# A helical minibinder against a tetratricopeptide repeat protein

The starting design was a 77-residue minibinder that laid its second helix across the target, a tetratricopeptide repeat protein from the Bacteroidota/Chlorobiota group. All structures and binding effects here were computed, not measured.

Target: MSADRLSQLESFYEDDPEDPFTRFALAQEHLKNDDVDEALSFFEELVETDPDYVGTYYHLGKLYERLGRTEEAITTYEQGIEVAREQKDQKNLSELQDAKLKAEGVGFE

Starting binder: SLENATPEQLVKIKELEAEYAQEHAENEEKYKASLAEAYAKGGPDLKREVDAITEEYEMEFTIYKKLFARELRAILQ

Backbone model:
């Protein structure tokens, strides 16, 4: 796809602002553009509006780590682990567990 | 709906399907190339890199599906 992805996603958002995929994709696209505040806003909104959208948790947790907010990252991973377990989503469960362990091992000293 | 489509609409749908298939094939080739590059590089972050490449591919695939659905609805109006 060679089209401007941000423009395409903004158009989808105008058409269906409650679609969790569109919010997730906008957050990711903003991260690629180093628009951290916008990305954080979309991810935090997703947790509030669509807590069962399991894709949110890994990326939000990583964003919190990037911002030095390690305790919030760990809490976010723990939320995602619970969701992935309930959904029997072994791939996301494994990824979130690994991310949590790495965040706990890095800790601020 | 598709069963009520006119011959003109069916031609447009077939063209749209061909365009979608082309874009999907191109996206798949980019995915394969990115995977090959990651595996050739290797290293301790390989699993994380492969997962990131796969997620990007899946996201782009979903975006194409949404574009196709939007265009299909426009043709069928």
């Amino acid at each position: 796809m060679s089209a401007d992805r941000l423009s395409q996603l903004e158009s989808f958002y105008e058409d269906d602002p409650e679609d969790p995929f569109t919010r997730f994709a906008l957050a990711q696209e903003h991260l690629k553009n180093d628009d951290v505040d916008e990305a954080l806003s979309f991810f935090e909104e997703l947790v509030e509006t669509d807590p069962d959208y399991v894709g949110t948790y890994y990326h939000l947790g990583k964003l919190y780590e990037r911002l030095g907010r390690t305790e919030e990252a760990i809490t976010t991973y723990e939320q995602g682990i619970e969701v992935a377990r309930e959904q029997k989503d072994q791939k996301n469960l494994s990824e979130l567990q690994d991310a949590k362990l790495k965040a706990e091992g890095v800790g601020f000293e | 709906s598709l069963e009520n489509a006119t011959p003109e609409q069916l031609v447009k749908i077939k063209e749209l399907e061909a365009e979608y298939a082309q874009e999907h094939a191109e996206n798949e080739e980019k995915y394969k190339a990115s995977l090959a590059e990651a595996y050739a590089k290797g290293g301790p972050d390989l699993k994380r890199e492969v997962d990131a490449i796969t997620e990007e591919y899946e996201m782009e695939f979903t975006i194409y599906k949404k574009l196709f659905a939007r265009e299909l609805r426009a043709i069928l109006q």

In the middle of that helix, binder residues M59, T62, I63 and K66 gathered around the target's F21. Toward one end, K66, L67 and R70 covered the target's F12. Toward the other, E55 hydrogen-bonded to the target's Q28 and H59, while R48 and D51 lay near its E95. Salt bridges bordered the hydrophobic centre.

## Around the target's F12 and F21

Computed for the first candidate, Y64M, binding was essentially unaltered. Binder Y64 had rested against the target's first residue, M1, which the methionine only grazed. That edge contact seemed to matter little, and the starting design remained the running best.

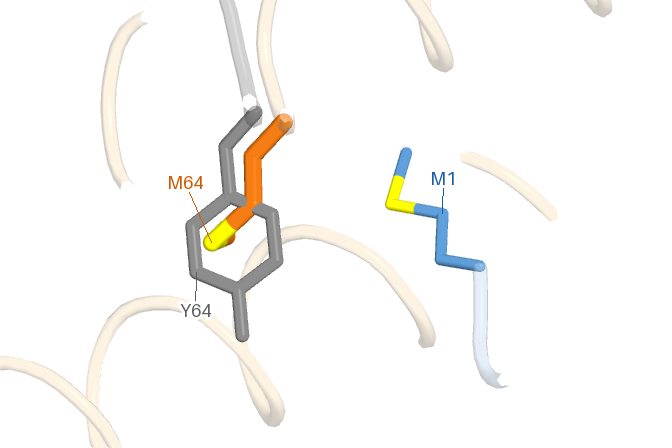
Y64M beside target M1, with the old side chain in gray, the new one in orange and the target in blue. Throughout, dashed lines are the polar contacts of just the one model drawn; the text counts only contacts that most of the models share.

Introduced together, E60Y and K66Y gave a predicted affinity that was severely compromised. Binder E60 had formed a salt bridge with target R5, while K66 had lain across F12 and F21 and paired with D19 in a target loop. The candidate could not be placed reliably, so lost charges and bulky rings were only possible explanations.

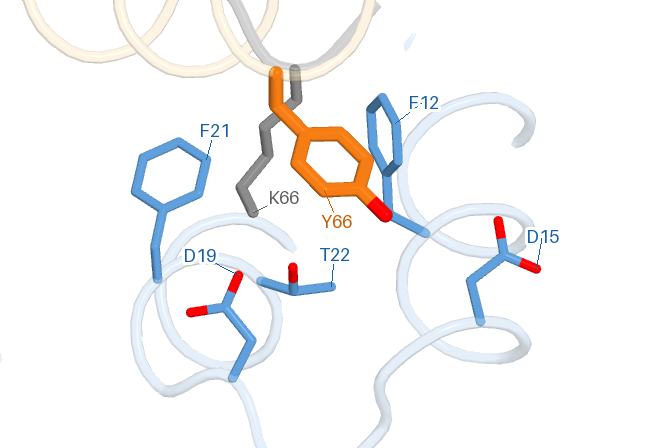
K66Y, laid onto the earlier pose, near target F12, D19 and F21.

If the binder took on R48M and K66Q, its engagement was expected to be impaired. M48 gave up the arginine's contact with target Y58 and its salt bridge to E95. Q66 still touched F12 and F21 but had no charge to offer D19. Either loss could have contributed.

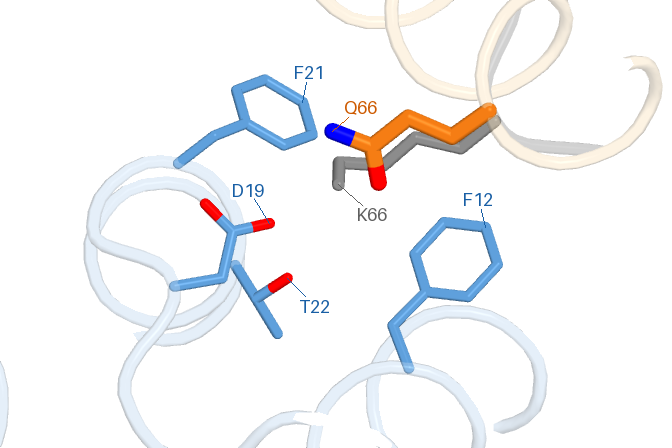
K66Q among target F12, D19, F21 and T22.

For the I63Q and K66V candidate, expected binding was far weaker than the running best's. Binder I63 had nestled among target R5, L9 and F21. No dependable arrangement emerged, but a polar amide plausibly suited that greasy site poorly, and valine lacked the reach and charge of K66.

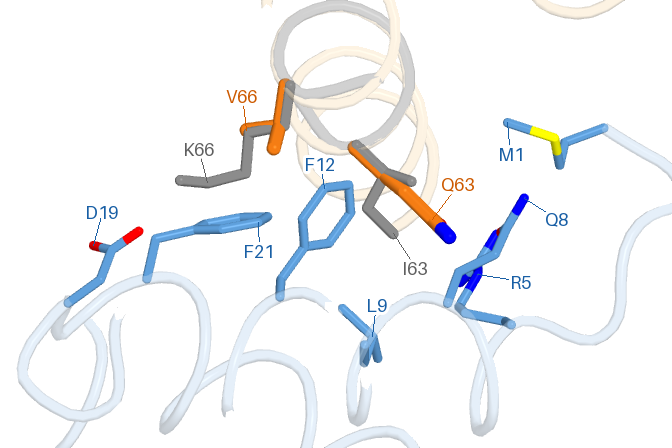
I63Q and K66V, laid onto the earlier pose, near target L9, F12, D19 and F21.

Consider I63V with L67H, which worsened predicted binding. The shorter V63 kept target F21 and met Q8, but let go of R5 and L9. Where binder L67 had leaned on M1 and F12, histidine merely brushed Q8 and F12. Looser hydrophobic packing at either position was a reasonable reading.

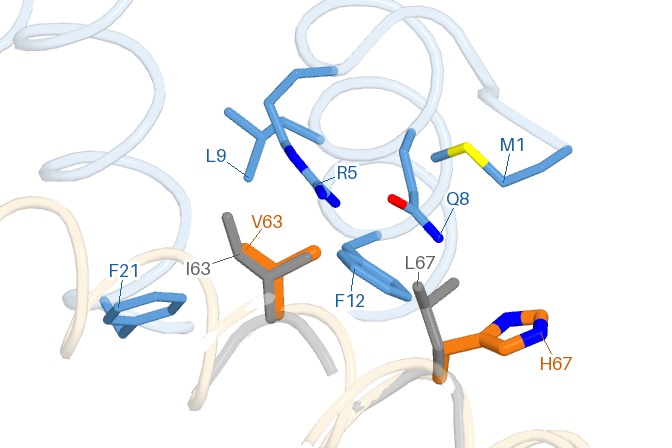
I63V and L67H facing target R5, Q8, L9, F12 and F21.

## The polar borders and the centre between them

The replacement pair E55Y and K66M underperformed the running best in the predictions. Binder Y55 lay against target Q28 without the glutamate's hydrogen bonds to Q28 and H59. M66 kept the aromatic contacts but lost the D19 salt bridge. Packing apparently failed to make up for the missing polar interactions.

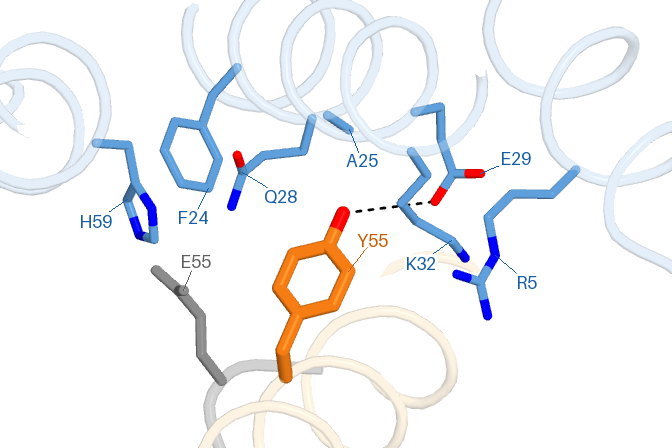
E55Y near target F24, Q28 and H59.

Computed for T62Y with R70V, binding was much weaker. Binder T62 had touched target F21, and the tyrosine added L9 and a hydrogen bond to T22. V70, however, lost the arginine's hydrogen bond to S11, its contact with F12 and its salt bridge to D15. The binder also shifted, drawing I63 away from target L9. The larger ring, the missing arginine or both might have been responsible.

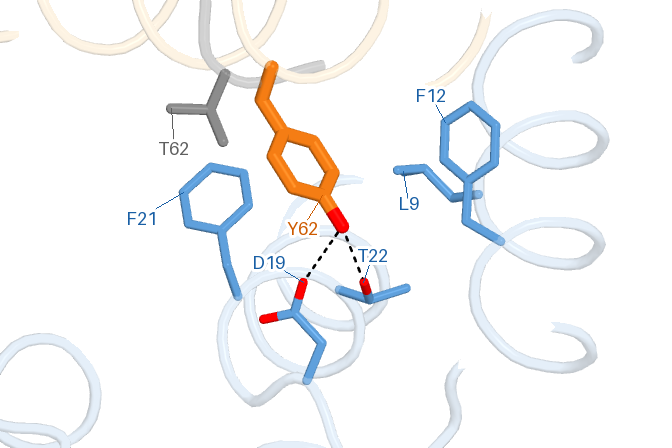
T62Y near target L9, F21 and T22.

Introduced into the binder, L67T and R70K left predicted affinity about where it was. Lysine reproduced the arginine's interactions with target S11, F12 and D15, suggesting that either long, positive side chain could serve. T67 only skimmed Q8 and F12, so a full leucine contact seemed dispensable in this pairing. Neither replacement was kept.

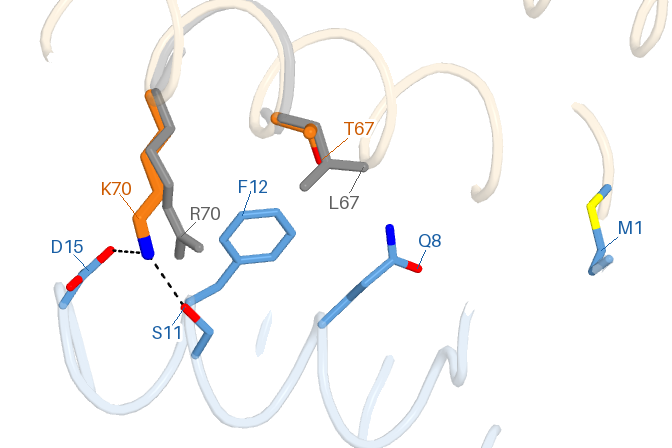
R70K and L67T beside target Q8, S11, F12 and D15.

If the binder took on E56P and I63V, its modelled engagement was impaired. Binder E56 had bridged to target R5 and K32, whereas proline held no lasting contact and is also a poor fit within helices. V63 again lost L9. The two effects could not be separated.

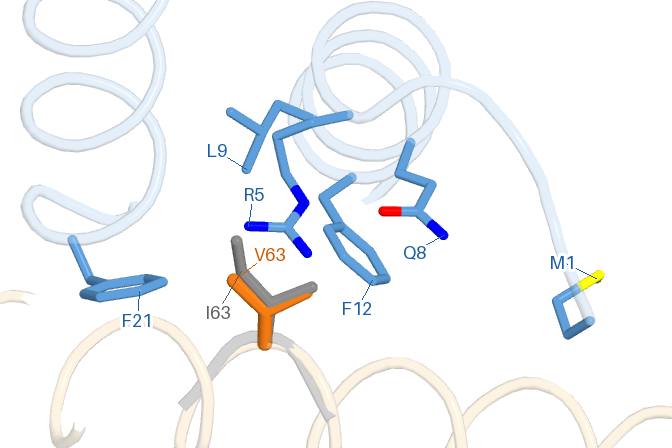
I63V near target R5, L9 and F21.

For I63K alone, expected binding fell far below the running best's. A charged side chain replaced the isoleucine that had fitted against target R5, L9 and F21, and no trustworthy placement was found. Burying a positive charge beside R5 was probably costly, which argued for keeping position 63 hydrophobic.

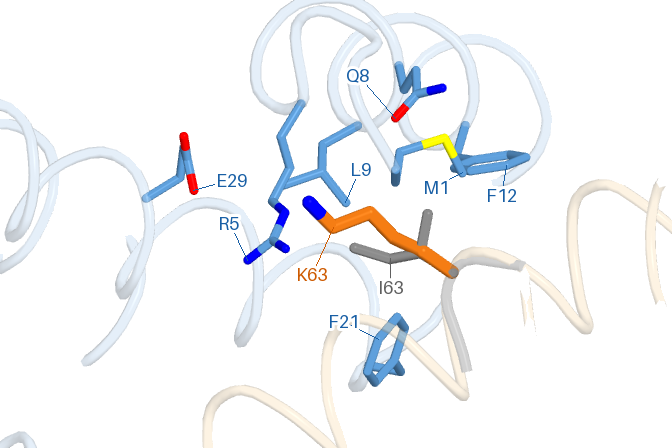
I63K, laid onto the earlier pose, among target R5, L9, F12 and F21.

## The target's M1 edge and its aromatic patch

Consider Y64L with L67I, which left predicted binding much the same. Binder L64 lost touch with target M1, while I67 kept F12 and exchanged M1 for Q8. Binder R70 gained packing and a backbone hydrogen bond with target S11, without evident net benefit. The starting design was still the running best.

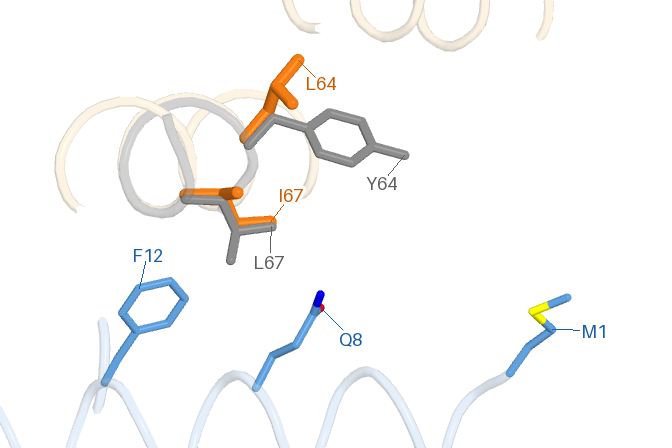
L67I and Y64L beside target M1, Q8 and F12.

The replacement pair M59I and Y64T outperformed the running best in the predictions and was carried forward. Binder M59 had reached target F21, F24, A25 and Q28. Isoleucine touched only F21 and F24, and T64 let go of M1, so the contacts did not explain the gain. A less flexible side chain at 59 might have cost less to fix in place, but neither replacement was tried alone.

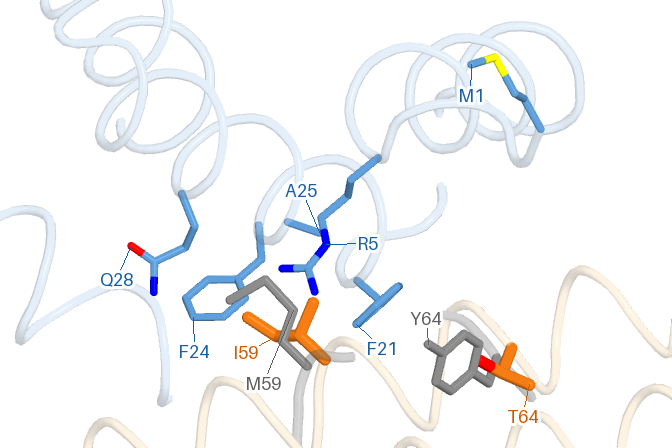
M59I and Y64T with target M1, F21, F24, A25 and Q28.

## Charged and polar sites along the helix

Computed for D51N on that new background, binding was tighter. The binder's aspartate had lain against target K91, close to the likewise negative E95. Asparagine kept the K91 contact and shed the charge, so relief of repulsion was the likely cause. This candidate became the running best.

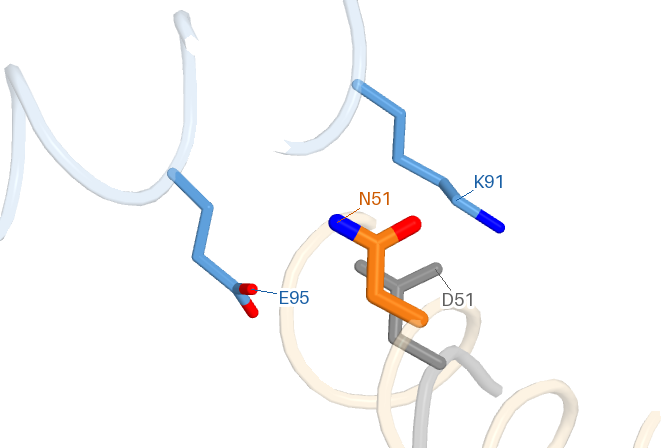
D51N beside target K91 and E95.

Introduced next, E23F and E60Q gave an improved predicted affinity, and both were kept. Binder E23, on the first helix, had scarcely reached target M1, and phenylalanine made no persistent target contact. Q60 turned a salt bridge with target R5 into a hydrogen bond. These contacts offered no clear reason for the gain, and neither replacement could claim it alone.

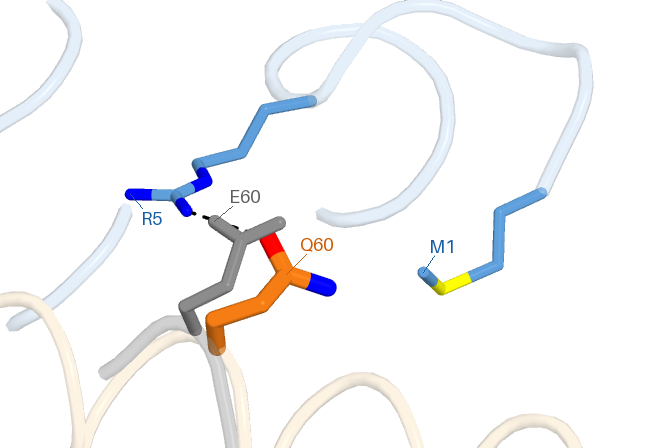
E60Q near target M1 and R5.

If the binder then took on K66I, its engagement was expected to be roughly preserved. Isoleucine kept target F12 and F21 but lost the D19 salt bridge, while binder R48 regained contacts with Y58 and E95 that the running best lacked. The charge at 66 thus seemed optional here, a caution against blaming it alone for the earlier paired results. The running best retained K66.

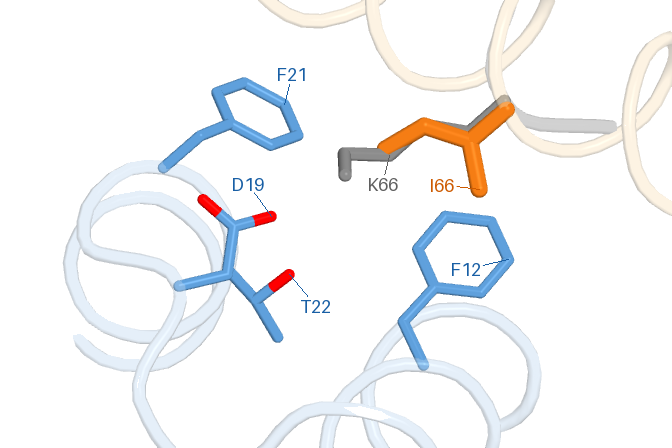
K66I among target F12, D19, F21 and T22.

For the E55A and I59L candidate, expected binding was far weaker than the running best's. Binder E55 had rested against target F24 and H59 and hydrogen-bonded to Q28 and H59, and alanine did none of this. L59 kept F21 and F24 and added A25. The lost glutamate was the more obvious suspect, although the changed shape at 59 could not be excluded.

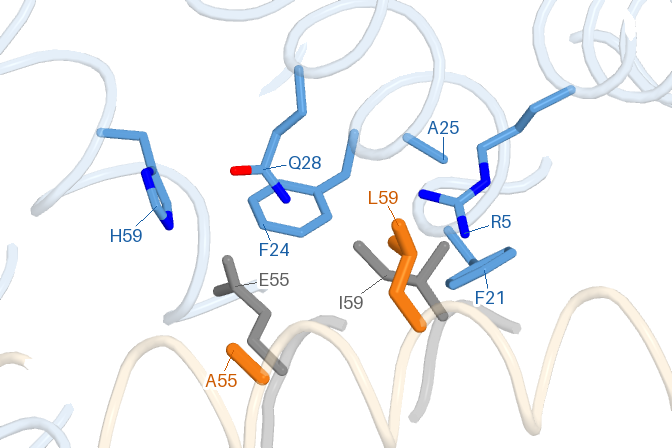
I59L and E55A facing target F21, F24, A25, Q28 and H59.

## The whole interface

The best design overall carried E23F, D51N, M59I, E60Q and Y64T. Its predicted binding was far better than the starting design's, and its interface was modelled with confidence. In it, binder N51 hydrogen-bonded to target E95, and binder K47 to target S94.

Final binder: SLENATPEQLVKIKELEAEYAQFHAENEEKYKASLAEAYAKGGPDLKREVNAITEEYEIQFTITKKLFARELRAILQ

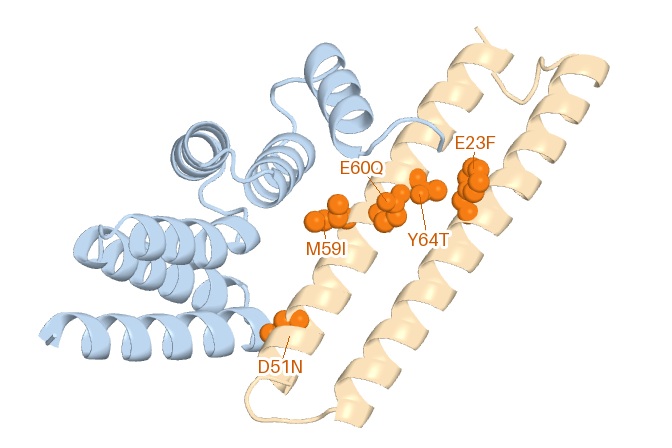
The final complex, with the target in pale blue, the binder in pale orange and side chains that differ from the start as orange spheres.

So what did this target want? The predictions favored a hydrophobic centre, with binder I59 against target F21 and F24, I63 against R5, L9 and F21, and the small T62 alongside. At 66, lysine or isoleucine could cover the target's F12 and F21.

Around that centre, they favored matched polar groups: binder E55 for target Q28 and H59, E56 for R5 and K32, and arginine or lysine at 70 for S11, F12 and D15, though this evidence came from paired replacements. A neutral amide was preferred at 51 and accommodated at 60. Position 64 was permissive, and 67 accepted isoleucine or threonine.

The predictions disfavored a negative charge beside the target's E95 and, strongly, lysine at 63. They also went against every candidate that shortened I63 or made it polar, put proline at 56, or stripped the polar interactions from 55 or 70.